Designing an antibody against ferredoxin

A cysteine in a surface loop, flanked by small and greasy residues, is the landmark of this site on ferredoxin. Nearby lie a second loop bearing a proline and an arginine, and a helix carrying lysines.

Target sequence: MSSLTCSLVKERCIACGLCAVYAPEIFDYDEEGIVLFTQEPTSTHQYIANDQYDATLKAYQKCPVRAILIEKE

The binder is an antibody Fv, numbered sequentially along each chain.

Starting design: VH: QVQLVESGGGVVQPGRSLRLSCAASGFTVSDIFMHWVRQAPGKGLEWVAVIIYLTGKKYYTDSVKGRFTISRDNSKNTLYLQMNTLRAEDTAVYYCARHDTETYDYGSMLLDVWGKGTTVTVSS VL: DIQMTQSPSSLSASVGDRVTITCRASQSLYNPVNWYQQKPGKAPKLLIYANDNLESGVPSRFSGSGSGTDFTLTISSLQPEDFATYYCQQNDGIPITFGGGTKVEIK

Predicted structure:
Amino acid sequence: MSSLTCSLVKERCIACGLCAVYAPEIFDYDEEGIVLFTQEPTSTHQYIANDQYDATLKAYQKCPVRAILIEKE
Amino acid sequence: QVQLVESGGGVVQPGRSLRLSCAASGFTVSDIFMHWVRQAPGKGLEWVAVIIYLTGKKYYTDSVKGRFTISRDNSKNTLYLQMNTLRAEDTAVYYCARHDTETYDYGSMLLDVWGKGTTVTVSS
Amino acid sequence: DIQMTQSPSSLSASVGDRVTITCRASQSLYNPVNWYQQKPGKAPKLLIYANDNLESGVPSRFSGSGSGTDFTLTISSLQPEDFATYYCQQNDGIPITFGGGTKVEIK
Repeated sequence: MSSLTCSLVKERCIACGLCAVYAPEIFDYDEEGIVLFTQEPTSTHQYIANDQYDATLKAYQKCPVRAILIEKE
Repeated sequence: QVQLVESGGGVVQPGRSLRLSCAASGFTVSDIFMHWVRQAPGKGLEWVAVIIYLTGKKYYTDSVKGRFTISRDNSKNTLYLQMNTLRAEDTAVYYCARHDTETYDYGSMLLDVWGKGTTVTVSS
Repeated sequence: DIQMTQSPSSLSASVGDRVTITCRASQSLYNPVNWYQQKPGKAPKLLIYANDNLESGVPSRFSGSGSGTDFTLTISSLQPEDFATYYCQQNDGIPITFGGGTKVEIK
């Protein structure tokens, strides 16, 4: 079964706030505004539920730096 | 029509301060990324600073950290660059530029609109 | 920081020539590069974004390509209005950085 995996490169994040604009159920921010996963705040990898694929892809596309990476399996 | 107009350039001595302004029309500065880019005489382009519209976070090139401050006044639709402790190597034409995250499907930091620039000369 | 090495630094060409300008990044880039055109005494103008997308109003004789560390801008048939300086720009992270520029001059 195909799945979407999202990875965070936190050192690239510029605290722009766009991730949660496009995918509010997936992304949140630490105290410095650096991206994290809402459900797994300490993880840098998460499998993305099917109903969140489009939102996550949009956040990836709109990120002004490459702090969000995606991989389809 | 979208337009950016810089002002505040001039000739100043090393160690002095100068404040640049960038008046925007045709869009709202608090809705997009705003940048300063400079160009020393006869040289290439050097990115200087960005202010992040959504969070207000600010980032600077290493050579200006601690001396320059980017800011905006949303009521005046104006971007600023406060330049303190100026050095001869700060001599350049300073451009403001915008990056519109809504129009382009790709969020790459592309600078789609530039001002005409304002000249800063730092010399004794 | 990511350095962009642009070559050549200058070139002389005739109207109608095919011109190729290259940029090499100091590390592999995830984001495609952007290209700017600057005429003397003017501000830079966005020419190509995300490697190969022409900004509105840019003639089809301009094209871009590349991935990883190697990127090119091509002018298929040089026109008189194309004599300018061209810059590539990376945006994989802050600071964003530009190539050193390529000045295209009339032969």

All structures and binding outcomes here are computed, and none is measured. Each variant is built on the running best and compared with it.

At the start, heavy-chain CDR-H2 covers the target's Ile14 to Leu18, CDR-H3 runs along its Gln61 to Arg66, and the light chain reaches its Arg12, Ile14, Arg66 and Leu69.

Problem. Is the heavy-chain Tyr106Leu variant a weaker or stronger partner for the target?

Solution. Apparently neither, in the prediction. This CDR-H3 tyrosine lies against the target's Arg66 and hydrogen-bonds to it, whereas leucine has no polar group and only grazes the target's Gln61. Heavy-chain Asp105 gains a salt bridge with the target's Lys62, which may offset the loss. The starting design stays.

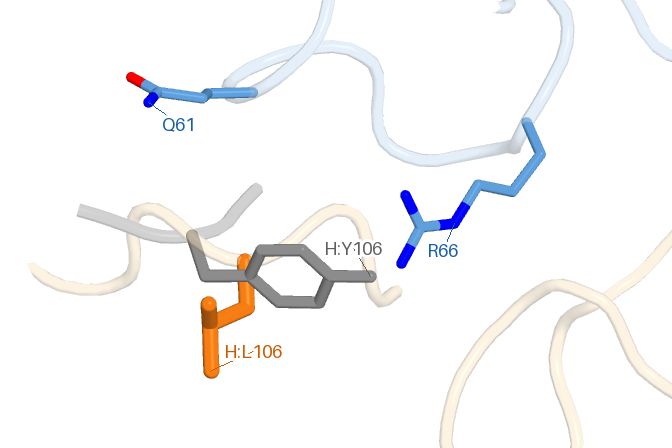
Heavy-chain Tyr106Leu beside target Gln61 and Arg66, with the old side chain gray, the new one orange and the target's residues blue. Dashes in these pictures mark polar contacts in a single prediction; a bond that most other predictions lack is treated as absent in the text.

Problem. Is binding better after light-chain Asn31Thr, or not?

Solution. Not better; it is predicted to be unchanged. In CDR-L1, threonine gives up asparagine's hydrogen bond to the target's Arg66 but rests against both Val65 and Arg66, as suits its methyl group. Heavy-chain Asp105 pairs with the target's Lys58 and Lys62, and light-chain Asn91 bonds to the backbone of the target's Pro64. These additions bring no net gain, and the substitution is set aside.

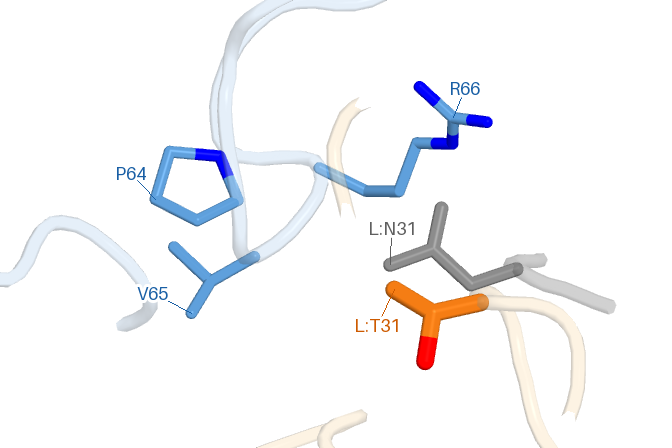
Light-chain Asn31Thr with target Pro64, Val65 and Arg66.

Problem. How does the light-chain Pro95Ser variant compare with the running best in affinity?

Solution. It is predicted to outperform it, and becomes the running best. Neither residue at this CDR-L3 position keeps a steady hold on the target, so the effect is presumably indirect, perhaps through freeing the backbone from proline's ring. Heavy-chain Glu102 gains a backbone hydrogen bond to the target's Lys62, and heavy-chain Asp105 bridges to its Lys58 and Lys62, while light-chain Asn31 slips away from its Arg66. Those bridges also appear in the previous variant without benefit, so they are an incomplete explanation.

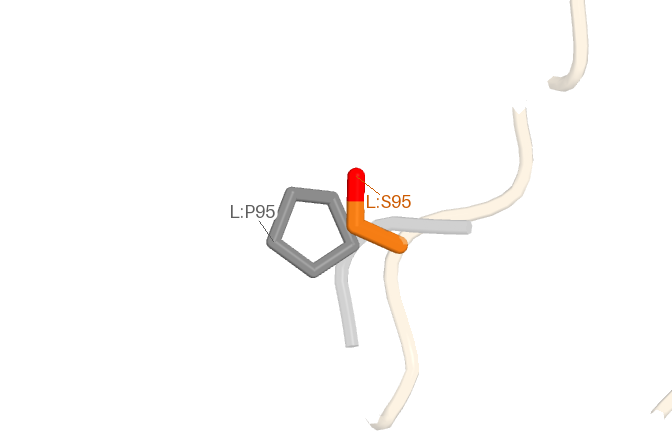
Light-chain Pro95Ser, with no target residue close enough to draw.

Problem. Where does heavy-chain Thr103Glu belong: stronger binder, weaker binder, or no change?

Solution. No change is predicted. A glutamate in CDR-H3 could in principle pair with the target's Lys62, but like threonine it merely brushes that residue. It is not kept.

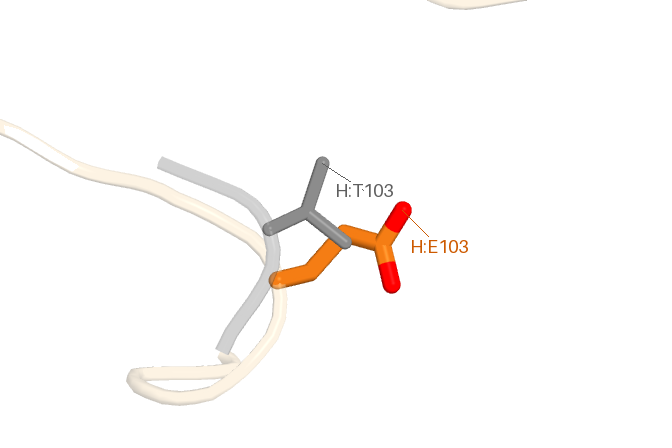
Heavy-chain Thr103Glu, with no target residue near enough to show.

Problem. With light-chain Ser95 in place, does light-chain Asn31Thr make a weaker or stronger partner?

Solution. Neither, by the calculation. Asparagine now only skims the target's Pro64, Val65 and Arg66, while threonine settles against the latter two. Heavy-chain Leu54 also reaches the target's Val21. The closer fit is not enough to displace the running best.

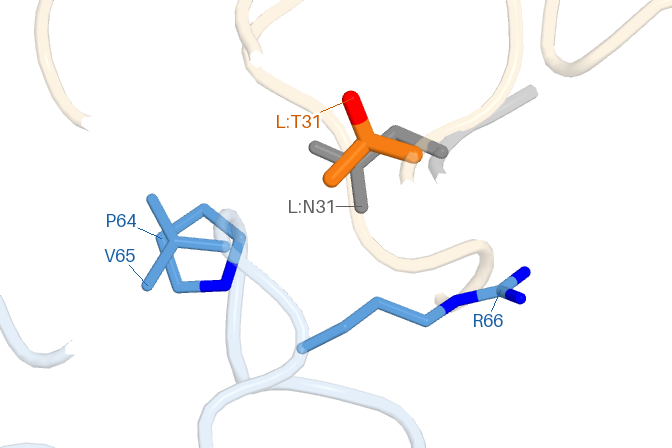
Light-chain Asn31Thr near target Pro64, Val65 and Arg66.

Problem. Is binding better after heavy-chain Ile52Leu/light-chain Asn31Thr, or not?

Solution. Better, yes, as modelled, and both substitutions are carried forward. In CDR-H2, leucine covers the target's Ile14 and Cys16 just as isoleucine does, and threonine again leans on the target's Val65 and Arg66. Leucine branches farther from the backbone and may fit this nonpolar patch more comfortably. Since threonine alone makes no difference, the gain points to leucine or to the combination, but leucine is never tried alone.

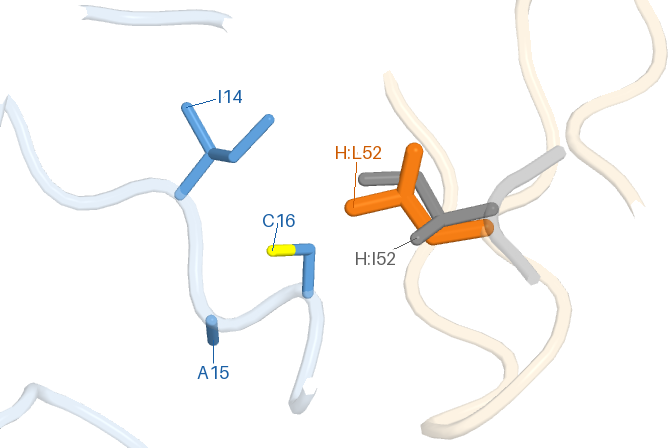
Heavy-chain Ile52Leu with target Ile14, Ala15 and Cys16.

Problem. How does heavy-chain Glu102Asp measure up to the running best?

Solution. Its predicted affinity matches it closely. This CDR-H3 residue bonds to the target's Lys62 through the backbone, a link that survives shortening the side chain. Glutamate stays.

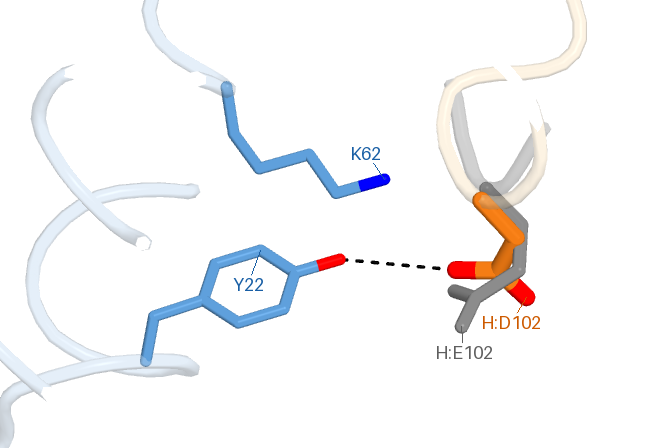
Heavy-chain Glu102Asp with target Tyr22 and Lys62.

Problem. On this running best, is heavy-chain Thr103Glu a stronger binder, a weaker binder, or no change?

Solution. No change, according to the model. Threonine's glancing touch on the target's Lys62 gives way to no lasting contact, and heavy-chain Phe33 loses its contact with the target's Cys16. An added charge seems to do little without a partner, and it is dropped.

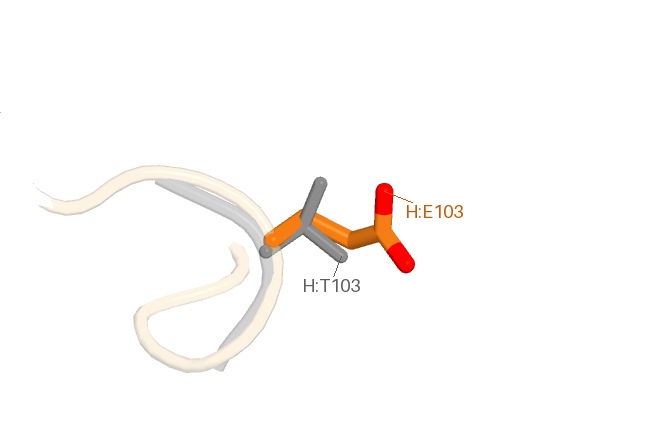
Heavy-chain Thr103Glu, shown without target residues because none is close enough.

Problem. Is the heavy-chain Tyr53Val/light-chain Asn91Lys variant a weaker or stronger partner?

Solution. Far weaker, the prediction says, and it is discarded. Beforehand, the CDR-H2 tyrosine rests on the target's Leu18, and the CDR-L3 asparagine hydrogen-bonds to the backbone of the target's Pro64. The variant cannot be placed reliably on the target, so its contacts are unknown. Valine may be too short to cover the leucine, and lysine brings a long, positive side chain toward an already basic region. Either or both could be responsible.

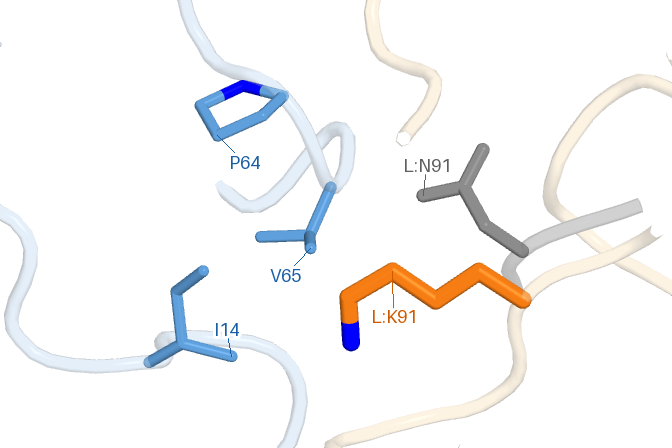
Light-chain Asn91Lys with target Ile14, Pro64 and Val65.

Problem. Does heavy-chain Leu54Trp improve binding, or not?

Solution. It does not; predicted binding is worse. This CDR-H2 leucine nestles against the target's Gly17 and Leu18. Tryptophan meets the target's Val21 instead, and neighbouring heavy-chain Thr55 loses its packing against the target's Cys16. The large ring probably cannot sit so close to the target loop, and leucine is retained.

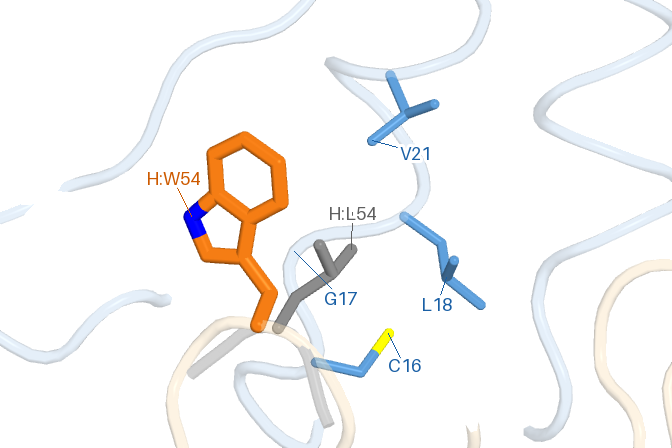
Heavy-chain Leu54Trp with target Cys16, Gly17, Leu18 and Val21.

Problem. How does the heavy-chain Tyr106Ser variant compare with the running best?

Solution. It comes out ahead in computed affinity and becomes the running best. By now the tyrosine has only a backbone hydrogen bond with the target's Arg66. Serine just grazes the target's Gln61 and Arg66, while heavy-chain Tyr104 gains a backbone hydrogen bond to its Lys62. A small polar residue may let CDR-H3 settle more easily. That would fit the lack of gain with bulkier, greasy leucine, although leucine is tested on a different background.

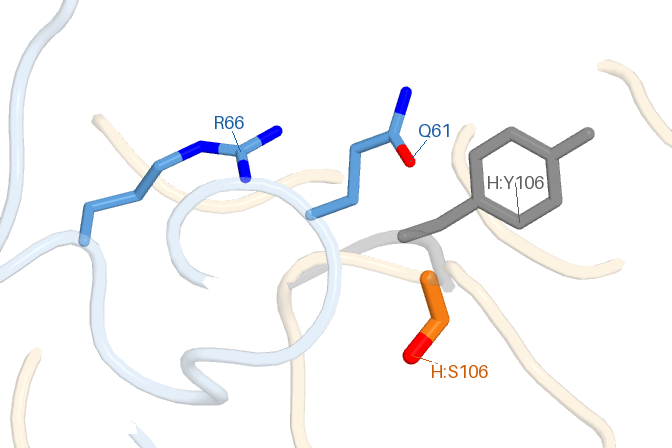
Heavy-chain Tyr106Ser with target Gln61 and Arg66.

Problem. With heavy-chain Ser106 present, which bin takes heavy-chain Glu102Asp: stronger, weaker, or no change?

Solution. No change is the prediction. Aspartate keeps the backbone bond to the target's Lys62 and adds a hydrogen bond to its Tyr22. The extra bond may only replace one with water. The running best stands.

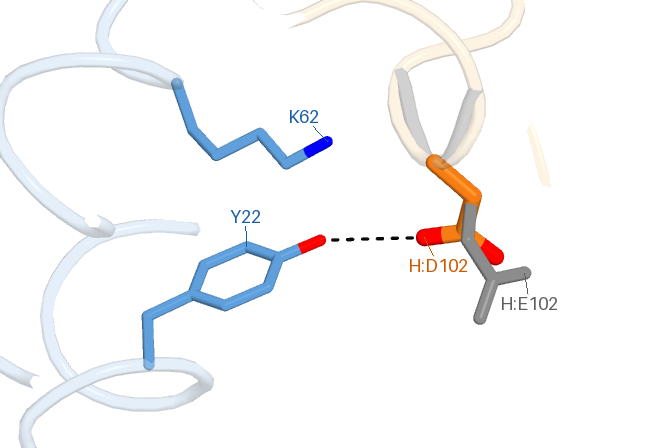
Heavy-chain Glu102Asp beside target Tyr22 and Lys62.

Problem. Is the heavy-chain Asp105Tyr variant a weaker or stronger partner?

Solution. Weaker, it appears from the model. This CDR-H3 aspartate forms salt bridges with the target's Lys58 and Lys62 and lies against its Gln61. Tyrosine presses on Gln61 and Lys62 but has no charge to offer the lysines. Packing seems a poor replacement for the ion pairs, and aspartate stays.

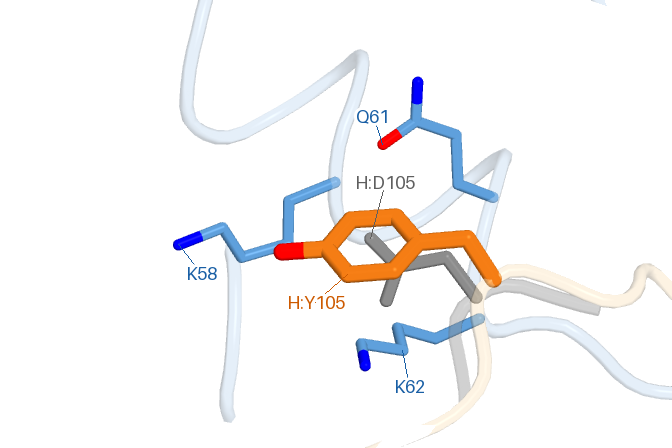
Heavy-chain Asp105Tyr with target Lys58, Gln61 and Lys62.

Problem. Is binding better after heavy-chain Thr28Ser/Glu102Asp, or not?

Solution. Not better; the computed result is about the same. Position 28, in CDR-H1, has no persistent target contact with either side chain. Aspartate again bonds to the target's Tyr22 and keeps the backbone link to its Lys62, while heavy-chain Phe33 loses touch with its Cys16. Neither substitution is adopted.

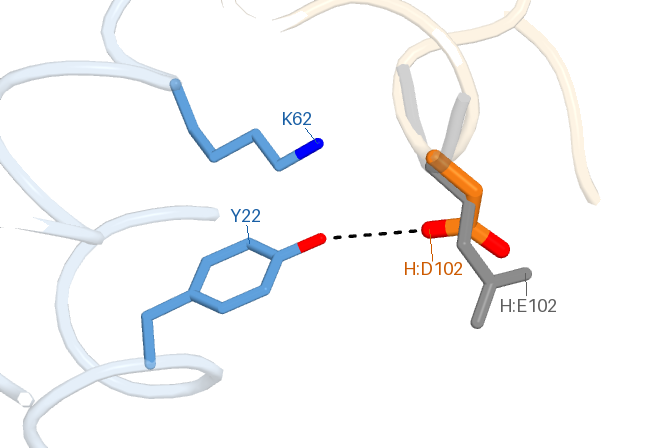
Heavy-chain Glu102Asp near target Tyr22 and Lys62.

Problem. How does heavy-chain Thr28Ser alone compare with the running best?

Solution. The two are closely matched in predicted affinity. Removing a methyl group from a residue that does not engage the target changes little, and threonine remains.

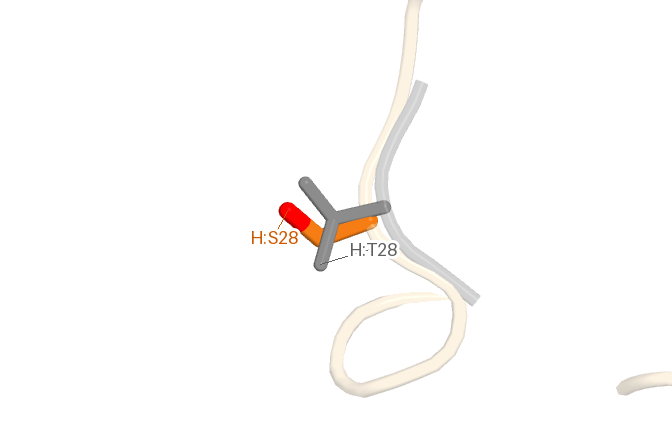
Heavy-chain Thr28Ser, with no target residue close enough to draw.

The best design overall carries heavy-chain Ile52Leu/Tyr106Ser and light-chain Asn31Thr/Pro95Ser. It is predicted to bind far better than the start, with moderate confidence in the modelled interface.

Final design: VH: QVQLVESGGGVVQPGRSLRLSCAASGFTVSDIFMHWVRQAPGKGLEWVAVILYLTGKKYYTDSVKGRFTISRDNSKNTLYLQMNTLRAEDTAVYYCARHDTETYDSGSMLLDVWGKGTTVTVSS VL: DIQMTQSPSSLSASVGDRVTITCRASQSLYTPVNWYQQKPGKAPKLLIYANDNLESGVPSRFSGSGSGTDFTLTISSLQPEDFATYYCQQNDGISITFGGGTKVEIK

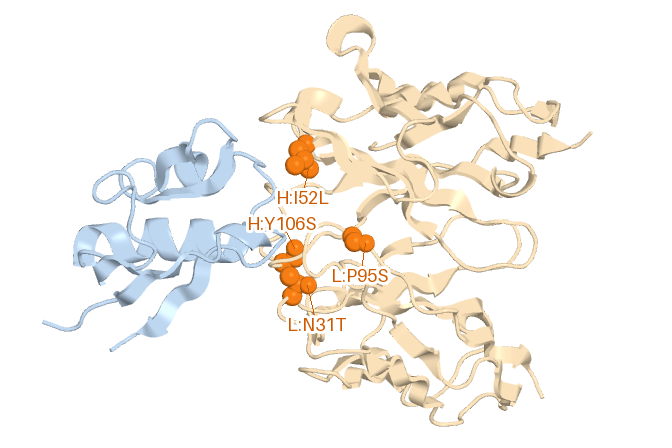
The whole final complex, with the target pale blue, the binder pale orange and the side chains that differ from the start as orange spheres.

The predictions favor a close, largely nonpolar cover for the target's Ile14, Cys16, Gly17 and Leu18. Heavy-chain Phe33, Leu52, Tyr53 and Leu54 supply it with light-chain Ile94, while heavy-chain Thr55 and Tyr59 hydrogen-bond to that loop's backbone.

Facing the target's Lys58 and Lys62, they favor an acidic side chain at heavy-chain 105, supported by CDR-H3 backbone bonds and a small serine at 106. Heavy-chain Met109 and light-chain Tyr30, Thr31 and Asn91 hold the target's Pro64 to Arg66, with serine preferred to proline at light-chain 95, away from direct contact.

The predictions argue against tryptophan at heavy-chain 54, tyrosine in place of the acid at heavy-chain 105, and the pairing of heavy-chain Val53 with light-chain Lys91. The substitutions tried at heavy-chain 28, 102 and 103 offer no computed advantage.